Minibinder designs against Smar_0527

The target was the UPF0235 protein Smar_0527 from Thermoprotei, possibly a single domain of it. Its binding site spanned a helical surface, a neighbouring strand and loops rich in basic residues.

Target sequence: MSENNEVINKILKILQESKDGVIIPIYVKPNSDRDALVLEGDELVFYTTEIPEKGRANAALIRFLSKKVGLPHSKIDIIYGARTRSKKILVRDIDTEKLAEKLTEIISSQ

Starting minibinder, 72 residues: PDLEAVALFLKGLFDADLGDFSEIRQFVRRYAKREGLSNEQARELIRLALKVIDFDEDQREIFEDLIKEYEQ

Co-folded model of the target and the binder:
């Protein structure tokens, strides 16, 4: 089994299905040296250079996911934790397996 | 509905750090649904918010893209 199979299986356990789309629990670390999505243990962590004021880090997260997953901004929402580090992101118009593949690709290509 | 008043209310929340970018974006969606705004009215609210709220470049781009949800 490849390393990508281990990563994708961890991501599949993290993702939450809902009737409105797929939910990504993500922890955000602002004031970092780069924008990057990392799998740390069993947790998805988004590093961003943005400061945590007035939703700047949240906008960076939406833009990053939109670009990397290939979905318009309108399909990506922060539905929980807008003002906290622990967030839940709703991604619409994509199934769980496809989103897990995309996230695995993002993590592997950094 | 007085869309300019709503946009100024959102500006007040944003300036005081009582409603951040993400919360304002969700507010617009919920308000449009709750009040039964037409697509034209929803787009107008978004344009008014963009006019009065000092979003950064990323926030502005994402907020502008919200208009696409209300195109016929």
């Amino acid at each position: 089994m490849s390393e990508n199979n281990e990563v994708i299986n961890k991501i599949l356990k993290i993702l939450q299905e809902s009737k409105d789309g797929v939910i990504i629990p993500i922890y955000v670390k602002p004031n970092s040296d780069r924008d990057a999505l990392v799998l740390e243990g069993d947790e998805l962590v988004f590093y961003t250079t943005e400061i945590p004021e007035k939703g700047r880090a949240n906008a960076a997260l939406i833009r990053f996911l939109s670009k990397k997953v290939g979905l318009p901004h309108s399909k990506i929402d922060i539905i929980y934790g807008a003002r906290t580090r622990s967030k839940k992101i709703l991604v619409r118009d994509i199934d769980t397996e496809k989103l897990a593949e995309k996230l695995t690709e993002i993590i592997s290509s950094q | 509905p007085d869309l300019e008043a709503v946009a100024l209310f959102l500006k007040g929340l944003f300036d005081a750090d009582l409603g951040d970018f993400s919360e304002i974006r969700q507010f617009v969606r919920r308000y449009a649904k709750r009040e039964g705004l037409s697509n034209e009215q929803a787009r107008e609210l978004i344009r008014l918010a963009l006019k009065v709220i000092d979003f950064d470049e990323d926030q502005r781009e994402i907020f502008e893209d919200l208009i696409k949800e209300y195109e016929q």

The starting binder engaged the site mainly through helices 2 and 4. Its F21 lay against target G55 and A59, and its I62 against target A59, I62 and H73. Around them, binder D17 and E23 formed salt bridges with target R83, binder D56 with target R56, and binder D58 with target R63. All structures and binding outcomes here came from computation, not measurement. Each design was made from the best one so far, called the incumbent, and every swap refers to a binder residue.

1. The swap E69Q, in helix 4, was predicted to be neutral. The glutamate had rested against target S74, and the glutamine kept that contact while adding a hydrogen bond to the S74 backbone. An amide can donate such a bond where a carboxylate cannot, but neither this nor the contacts gained by binder F14 and S22 brought a clear advantage. The starting design remained the incumbent.

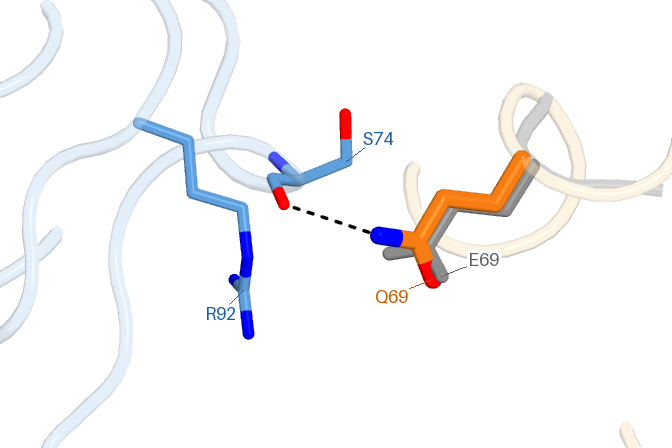
E69Q beside target S74 and R92, with the old side chain in gray, the new one in orange and target residues in blue. In every panel, a dashed line is a polar contact in that particular model; the discussion ignores those that don't recur across predictions.

2. With I62V, in helix 4, predicted binding was weaker. The isoleucine had nestled against target A59, I62 and H73, whereas the valine design could not be placed reliably on the target. Valine is one carbon shorter and may have left this patch underfilled. The swap was dropped.

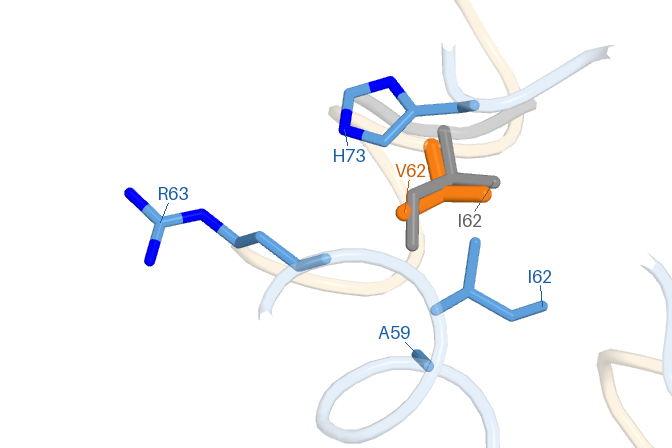
I62V with target A59, I62, R63 and H73.

3. D17E, in the loop before helix 2, and L66Y, in helix 4, were together predicted to be beneficial. Binder E17 kept the backbone hydrogen bond with target R83, gave up the salt bridge and reached target K54. Binder L66 had made no stable contact, but the larger tyrosine lay against target H73 and S74. Elsewhere, binder S22 met target I78, while binder F21 and R29 lost hydrogen bonds to the target backbone. The added aromatic surface plausibly helped, though neither swap was tested alone. This design became the incumbent.

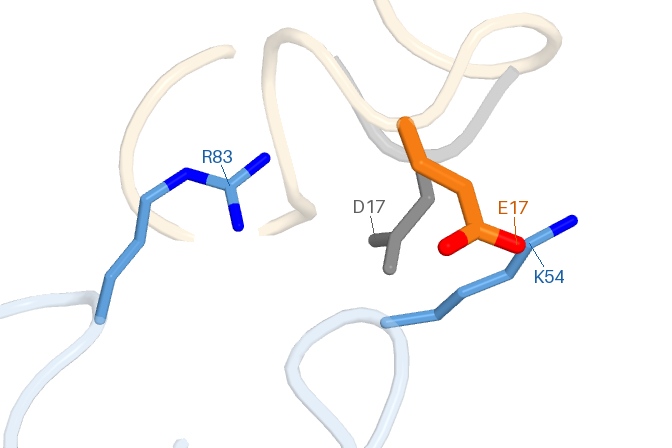
D17E with target K54 and R83.

4. Combining E69Q with E71Q, in the C-terminal loop, had a negative predicted effect. Binder Q69 turned a glancing contact with target S74 into a firmer one, and position 71 had no lasting target contact in either form. Binder S22 and D58 lost their packing against target I78 and R63, respectively, which may have outweighed that gain. The incumbent stood.

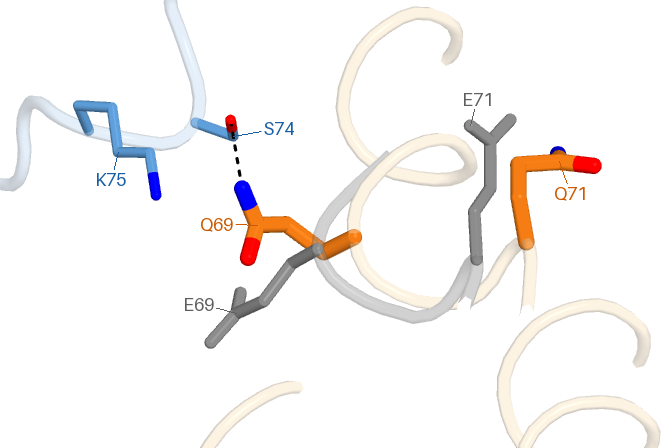
E69Q and E71Q, shown with target S74 and K75.

5. Computed binding went up when R25N, in helix 2, was paired with E69Q. The arginine's salt bridge with target D77 gave way to a hydrogen bond from the shorter asparagine, and binder Q69 bonded to the backbone of target S74. Binder F21 gained contact with target G55 and N58, and binder I62 with target R63, although binder S22 and D56 lost polar links. A compact residue at 25 may have let the helices seat better, but its share could not be separated from that of Q69. Both swaps were carried forward.

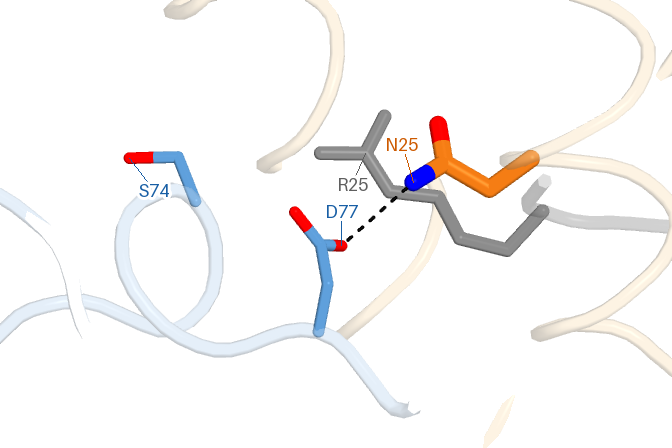
R25N with target S74 and D77.

6. I62N was predicted to be strongly deleterious. The incumbent's isoleucine had sat among target A59, I62, R63 and H73, and with asparagine no trustworthy arrangement of the complex emerged. A polar amide is costly to bury without hydrogen-bond partners, so it probably suited this patch poorly. Isoleucine was retained.

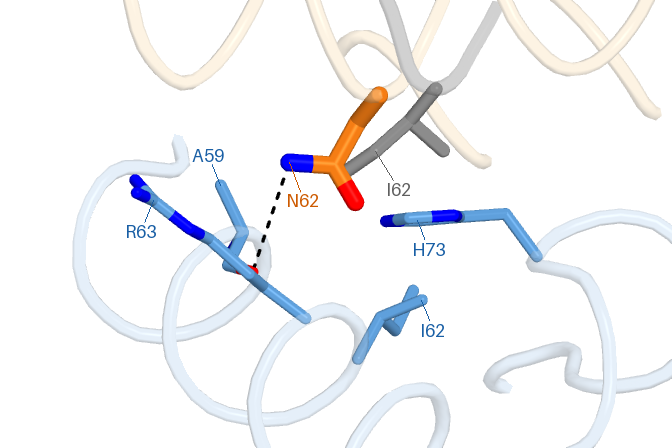
I62N amid target A59, I62, R63 and H73.

7. The design carrying Q59A, in helix 4, was predicted to bind more tightly. The glutamine had hydrogen-bonded to the backbone of target K54, while the alanine only grazed target K54 and A59. Farther along the helix, binder Y66 gained a hydrogen bond to the backbone of target I76. Removing a long side chain may have let helix 4 settle into a position worth more than the lost bond. This design took over as the incumbent.

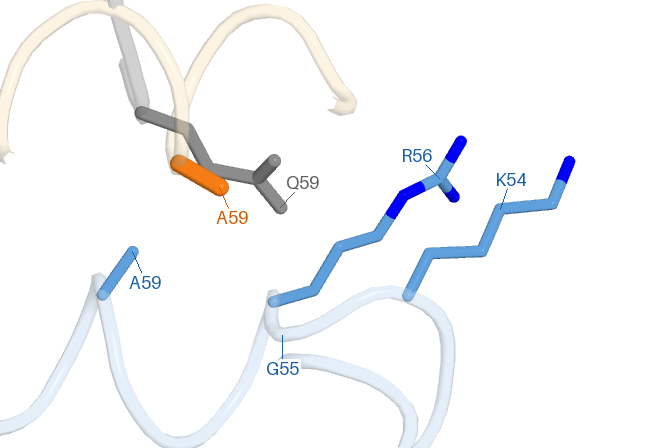
Q59A with target K54, G55, R56 and A59.

8. A49G, in helix 3, left predicted binding about the same. Neither residue made a persistent contact with the target, consistent with a position outside the interface. Glycine generally makes helices less stable, but no such cost was evident in this comparison. The swap was not adopted.

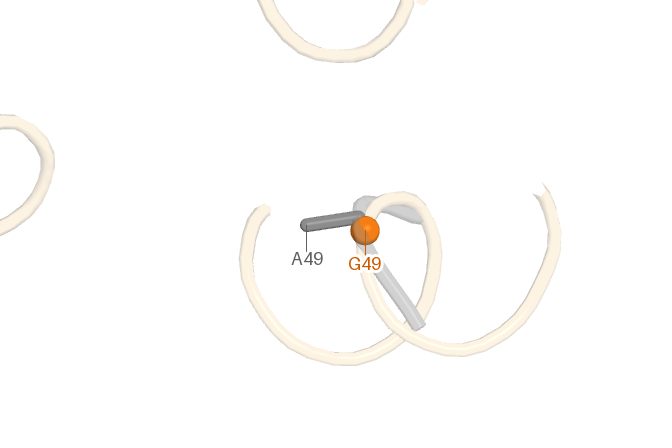
A49G, with no target residue near enough to be drawn.

9. For F63M, in helix 4, together with E71Q, computed binding went down. Neither position held a stable target contact before or after. Binder S22, Q26 and R29 even gained polar links to target N58, I78 and D77, respectively, so the contacts did not explain the result. Both swaps were discarded.

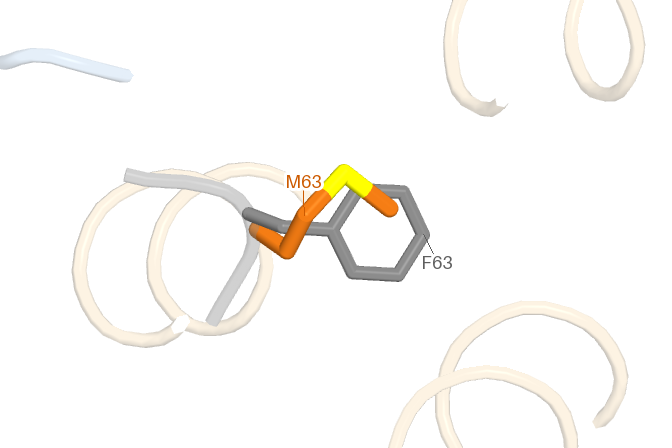
F63M, with no target residue within drawing range.

10. L18M, in the loop before helix 2, and D65A, in helix 4, had a large negative predicted effect. Position 18 merely traded a faint contact with target R83 for one with target K54. Binder D65 had leaned on target H73 and hydrogen-bonded to it, whereas alanine only brushed H73 and S74. Losing that polar anchor seemed the likelier cause, though the pairing left this unproven. The incumbent was unchanged.

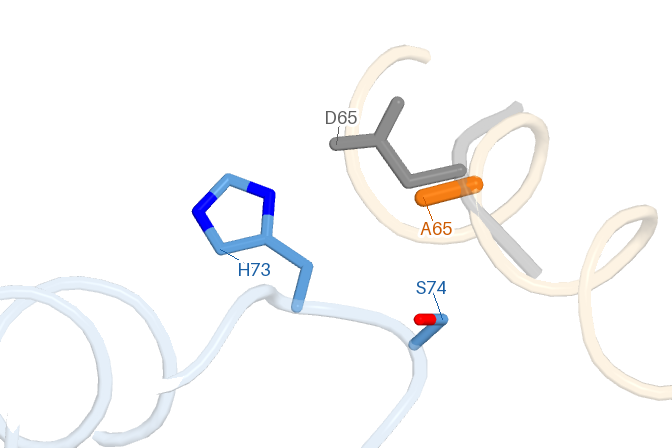
D65A with target H73 and S74.

11. Predicted binding was much weaker with E23D, in helix 2, and D58Q, in helix 4. Binder E23 had lain against target A82 and R83, forming a salt bridge with the latter, and binder D58 had paired with target R63. Neither replacement kept a steady contact, and binder E17 lost its backbone bond with R83. Aspartate may have been too short at one position, and glutamine lacked the charge at the other. Either could have driven the decline, and neither was kept.

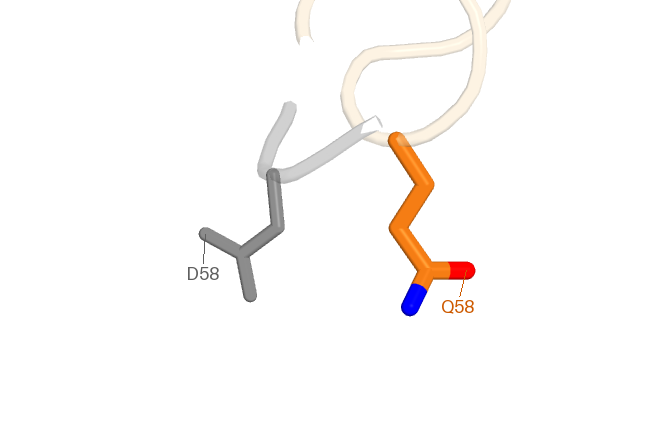
D58Q, with the old binder laid onto the new pose and no target residue close enough to be drawn.

12. I62L sent computed binding sharply down. Leucine still met target A59 and H73, but contacted target R63 in place of target I62. Binder D58 gained a backbone hydrogen bond with R63 while losing its packing there, and binder Q69 lost its packing against target S74. Since leucine matches isoleucine in size and is similarly hydrophobic, the position of the branch probably mattered. The swap was rejected.

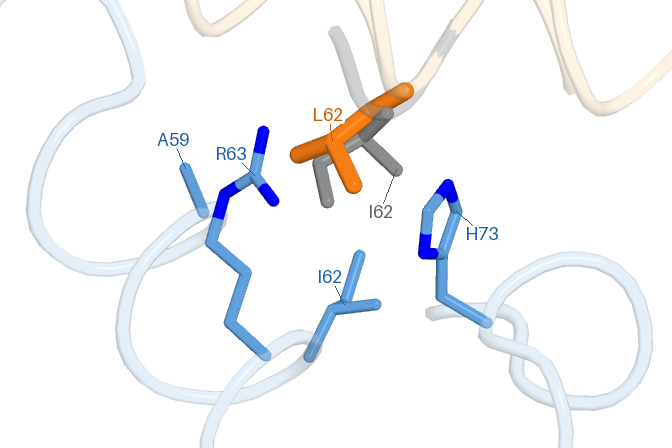
I62L beside target A59, I62, R63 and H73.

13. The F21L design, altered in helix 2, was predicted to bind far more weakly. The phenylalanine had covered target G55, N58, A59 and I62, and the leucine version gave no dependable model of the complex. Glycine and alanine leave a shallow surface that a broad ring may cover better than a smaller, branched chain. The incumbent held.

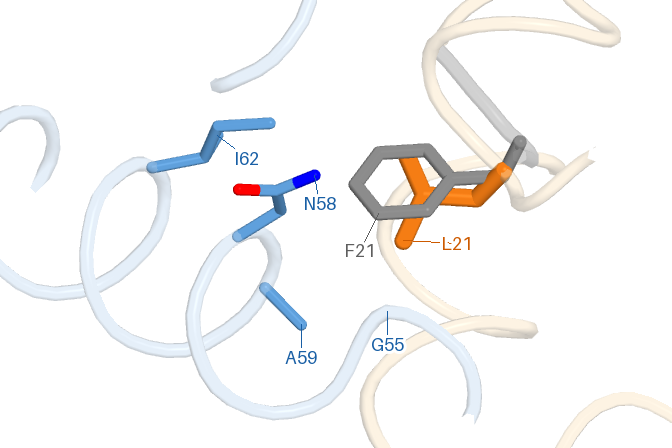
F21L with target G55, N58, A59 and I62.

14. The predicted effect of Y66F was strongly negative. The tyrosine had pressed against target S74 and D77 and hydrogen-bonded to the backbone of target I76. Phenylalanine only skimmed those residues and target H73. Because this swap removed just the hydroxyl, it suggested that the hydrogen bond both contributed directly and held the ring in place. Tyrosine stayed.

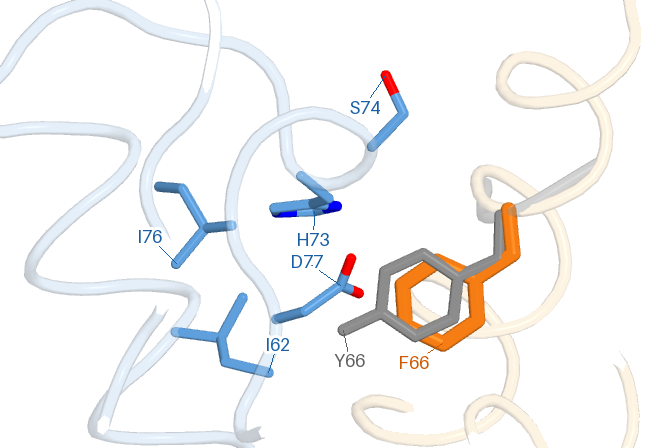
Y66F with target I62, H73, S74, I76 and D77.

15. F21I was predicted to be highly deleterious. The ring had spanned target G55, N58, A59 and I62, but the isoleucine design's placement was too uncertain for new contacts to be read. Taken with the leucine result, this implied that hydrophobicity was insufficient here without the ring's size or flatness. The swap was set aside.

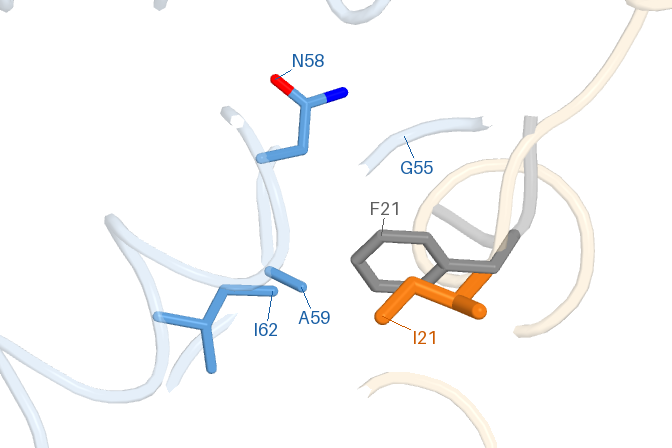
F21I beside target G55, N58, A59 and I62.

16. With E23L and Y66K, computed binding fell steeply. Binder E23 had supplied the salt bridge to target R83, and binder Y66 the bond to the target I76 backbone. The new design had no reliable bound position. Leucine cannot pair with an arginine's charge, and lysine lacks a rigid ring and hydroxyl, so either swap may have been responsible. Neither went forward.

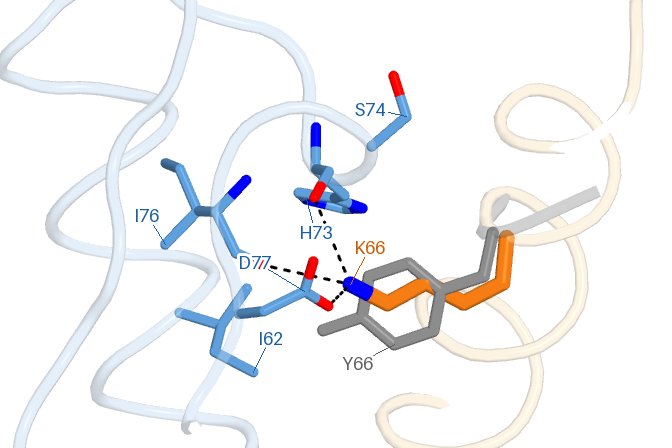
Y66K with target I62, H73, S74, I76 and D77.

17. N25Y made predicted binding much weaker. The asparagine's hydrogen bond to target D77 was replaced by a marginal contact with the same residue. Arginine and asparagine had each offered that carboxylate a polar partner, whereas the bulky, rigid tyrosine probably could not aim its hydroxyl at it. The incumbent kept asparagine.

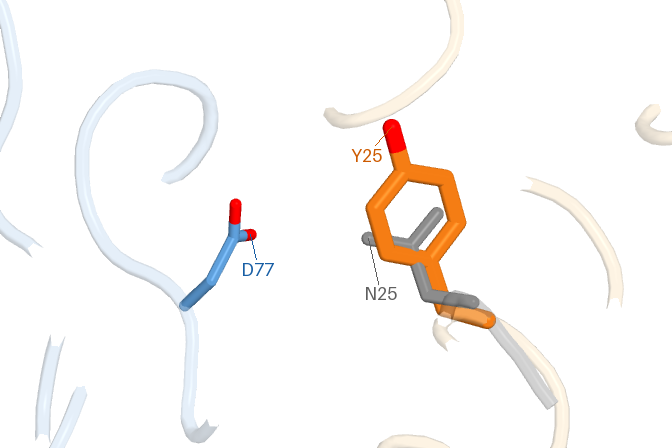
N25Y with target D77.

18. The neighbouring helix 2 swaps S22F and E23L were predicted to be strongly deleterious. Phenylalanine kept the serine's contact with target I78 and extended to target A82, but leucine lost the salt bridge and scarcely reached A82 or R83. Binder Q26 also parted from target I79, and binder Q69 lost a hydrogen bond to target D77. The missing charge, the added bulk or both may have disturbed the fit. The design was dropped.

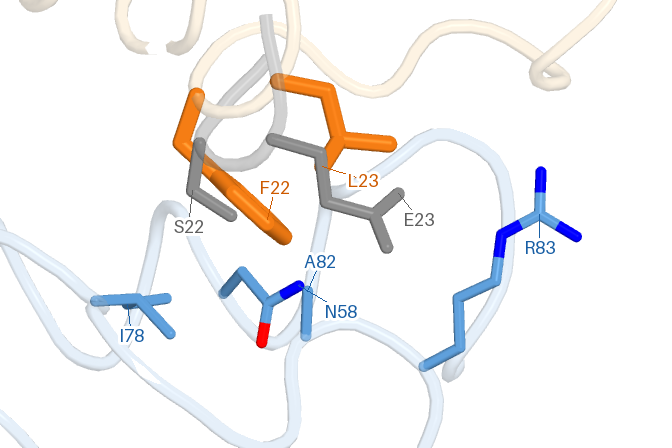
S22F and E23L with target N58, I78, A82 and R83.

The best design overall was design 7, which carried D17E, R25N, Q59A, L66Y and E69Q. Its predicted binding was far stronger than that of the starting binder, and its interface was modelled with confidence.

Final sequence: PDLEAVALFLKGLFDAELGDFSEINQFVRRYAKREGLSNEQARELIRLALKVIDFDEDAREIFEDYIKQYEQ

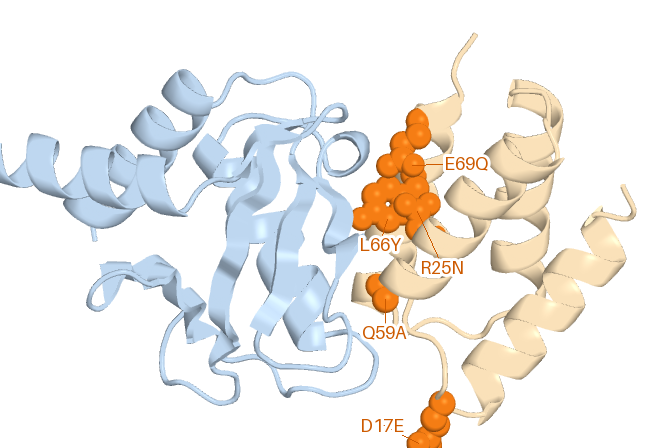
The whole final complex, with the target in pale blue, the binder in pale orange and the side chains that differ from the start as orange spheres.

For this target, the predictions favored a closely shaped hydrophobic centre. This meant phenylalanine at binder position 21, over target G55, N58, A59 and I62, and isoleucine at binder position 62, against target A59, I62 and H73. Beside them they favored tyrosine at 66, with its hydroxyl reaching the target I76 backbone, and the small alanine over glutamine at 59.

Around that centre, the favored design placed acidic binder residues E23, D58 and D65 against target R83, R63 and H73, respectively. It also offered the amides of binder N25 and Q69 to target D77, with Q69 bonding to the target S74 backbone as well. The evidence for the individual acids was less direct, because they were changed only in paired swaps, and Q69 was neutral when tested alone. The predictions argued against aliphatic replacements at 21, shorter, polar or differently branched residues at 62, loss of the hydroxyl at 66, a bulky ring at 25, and shortening or neutralizing those acidic side chains.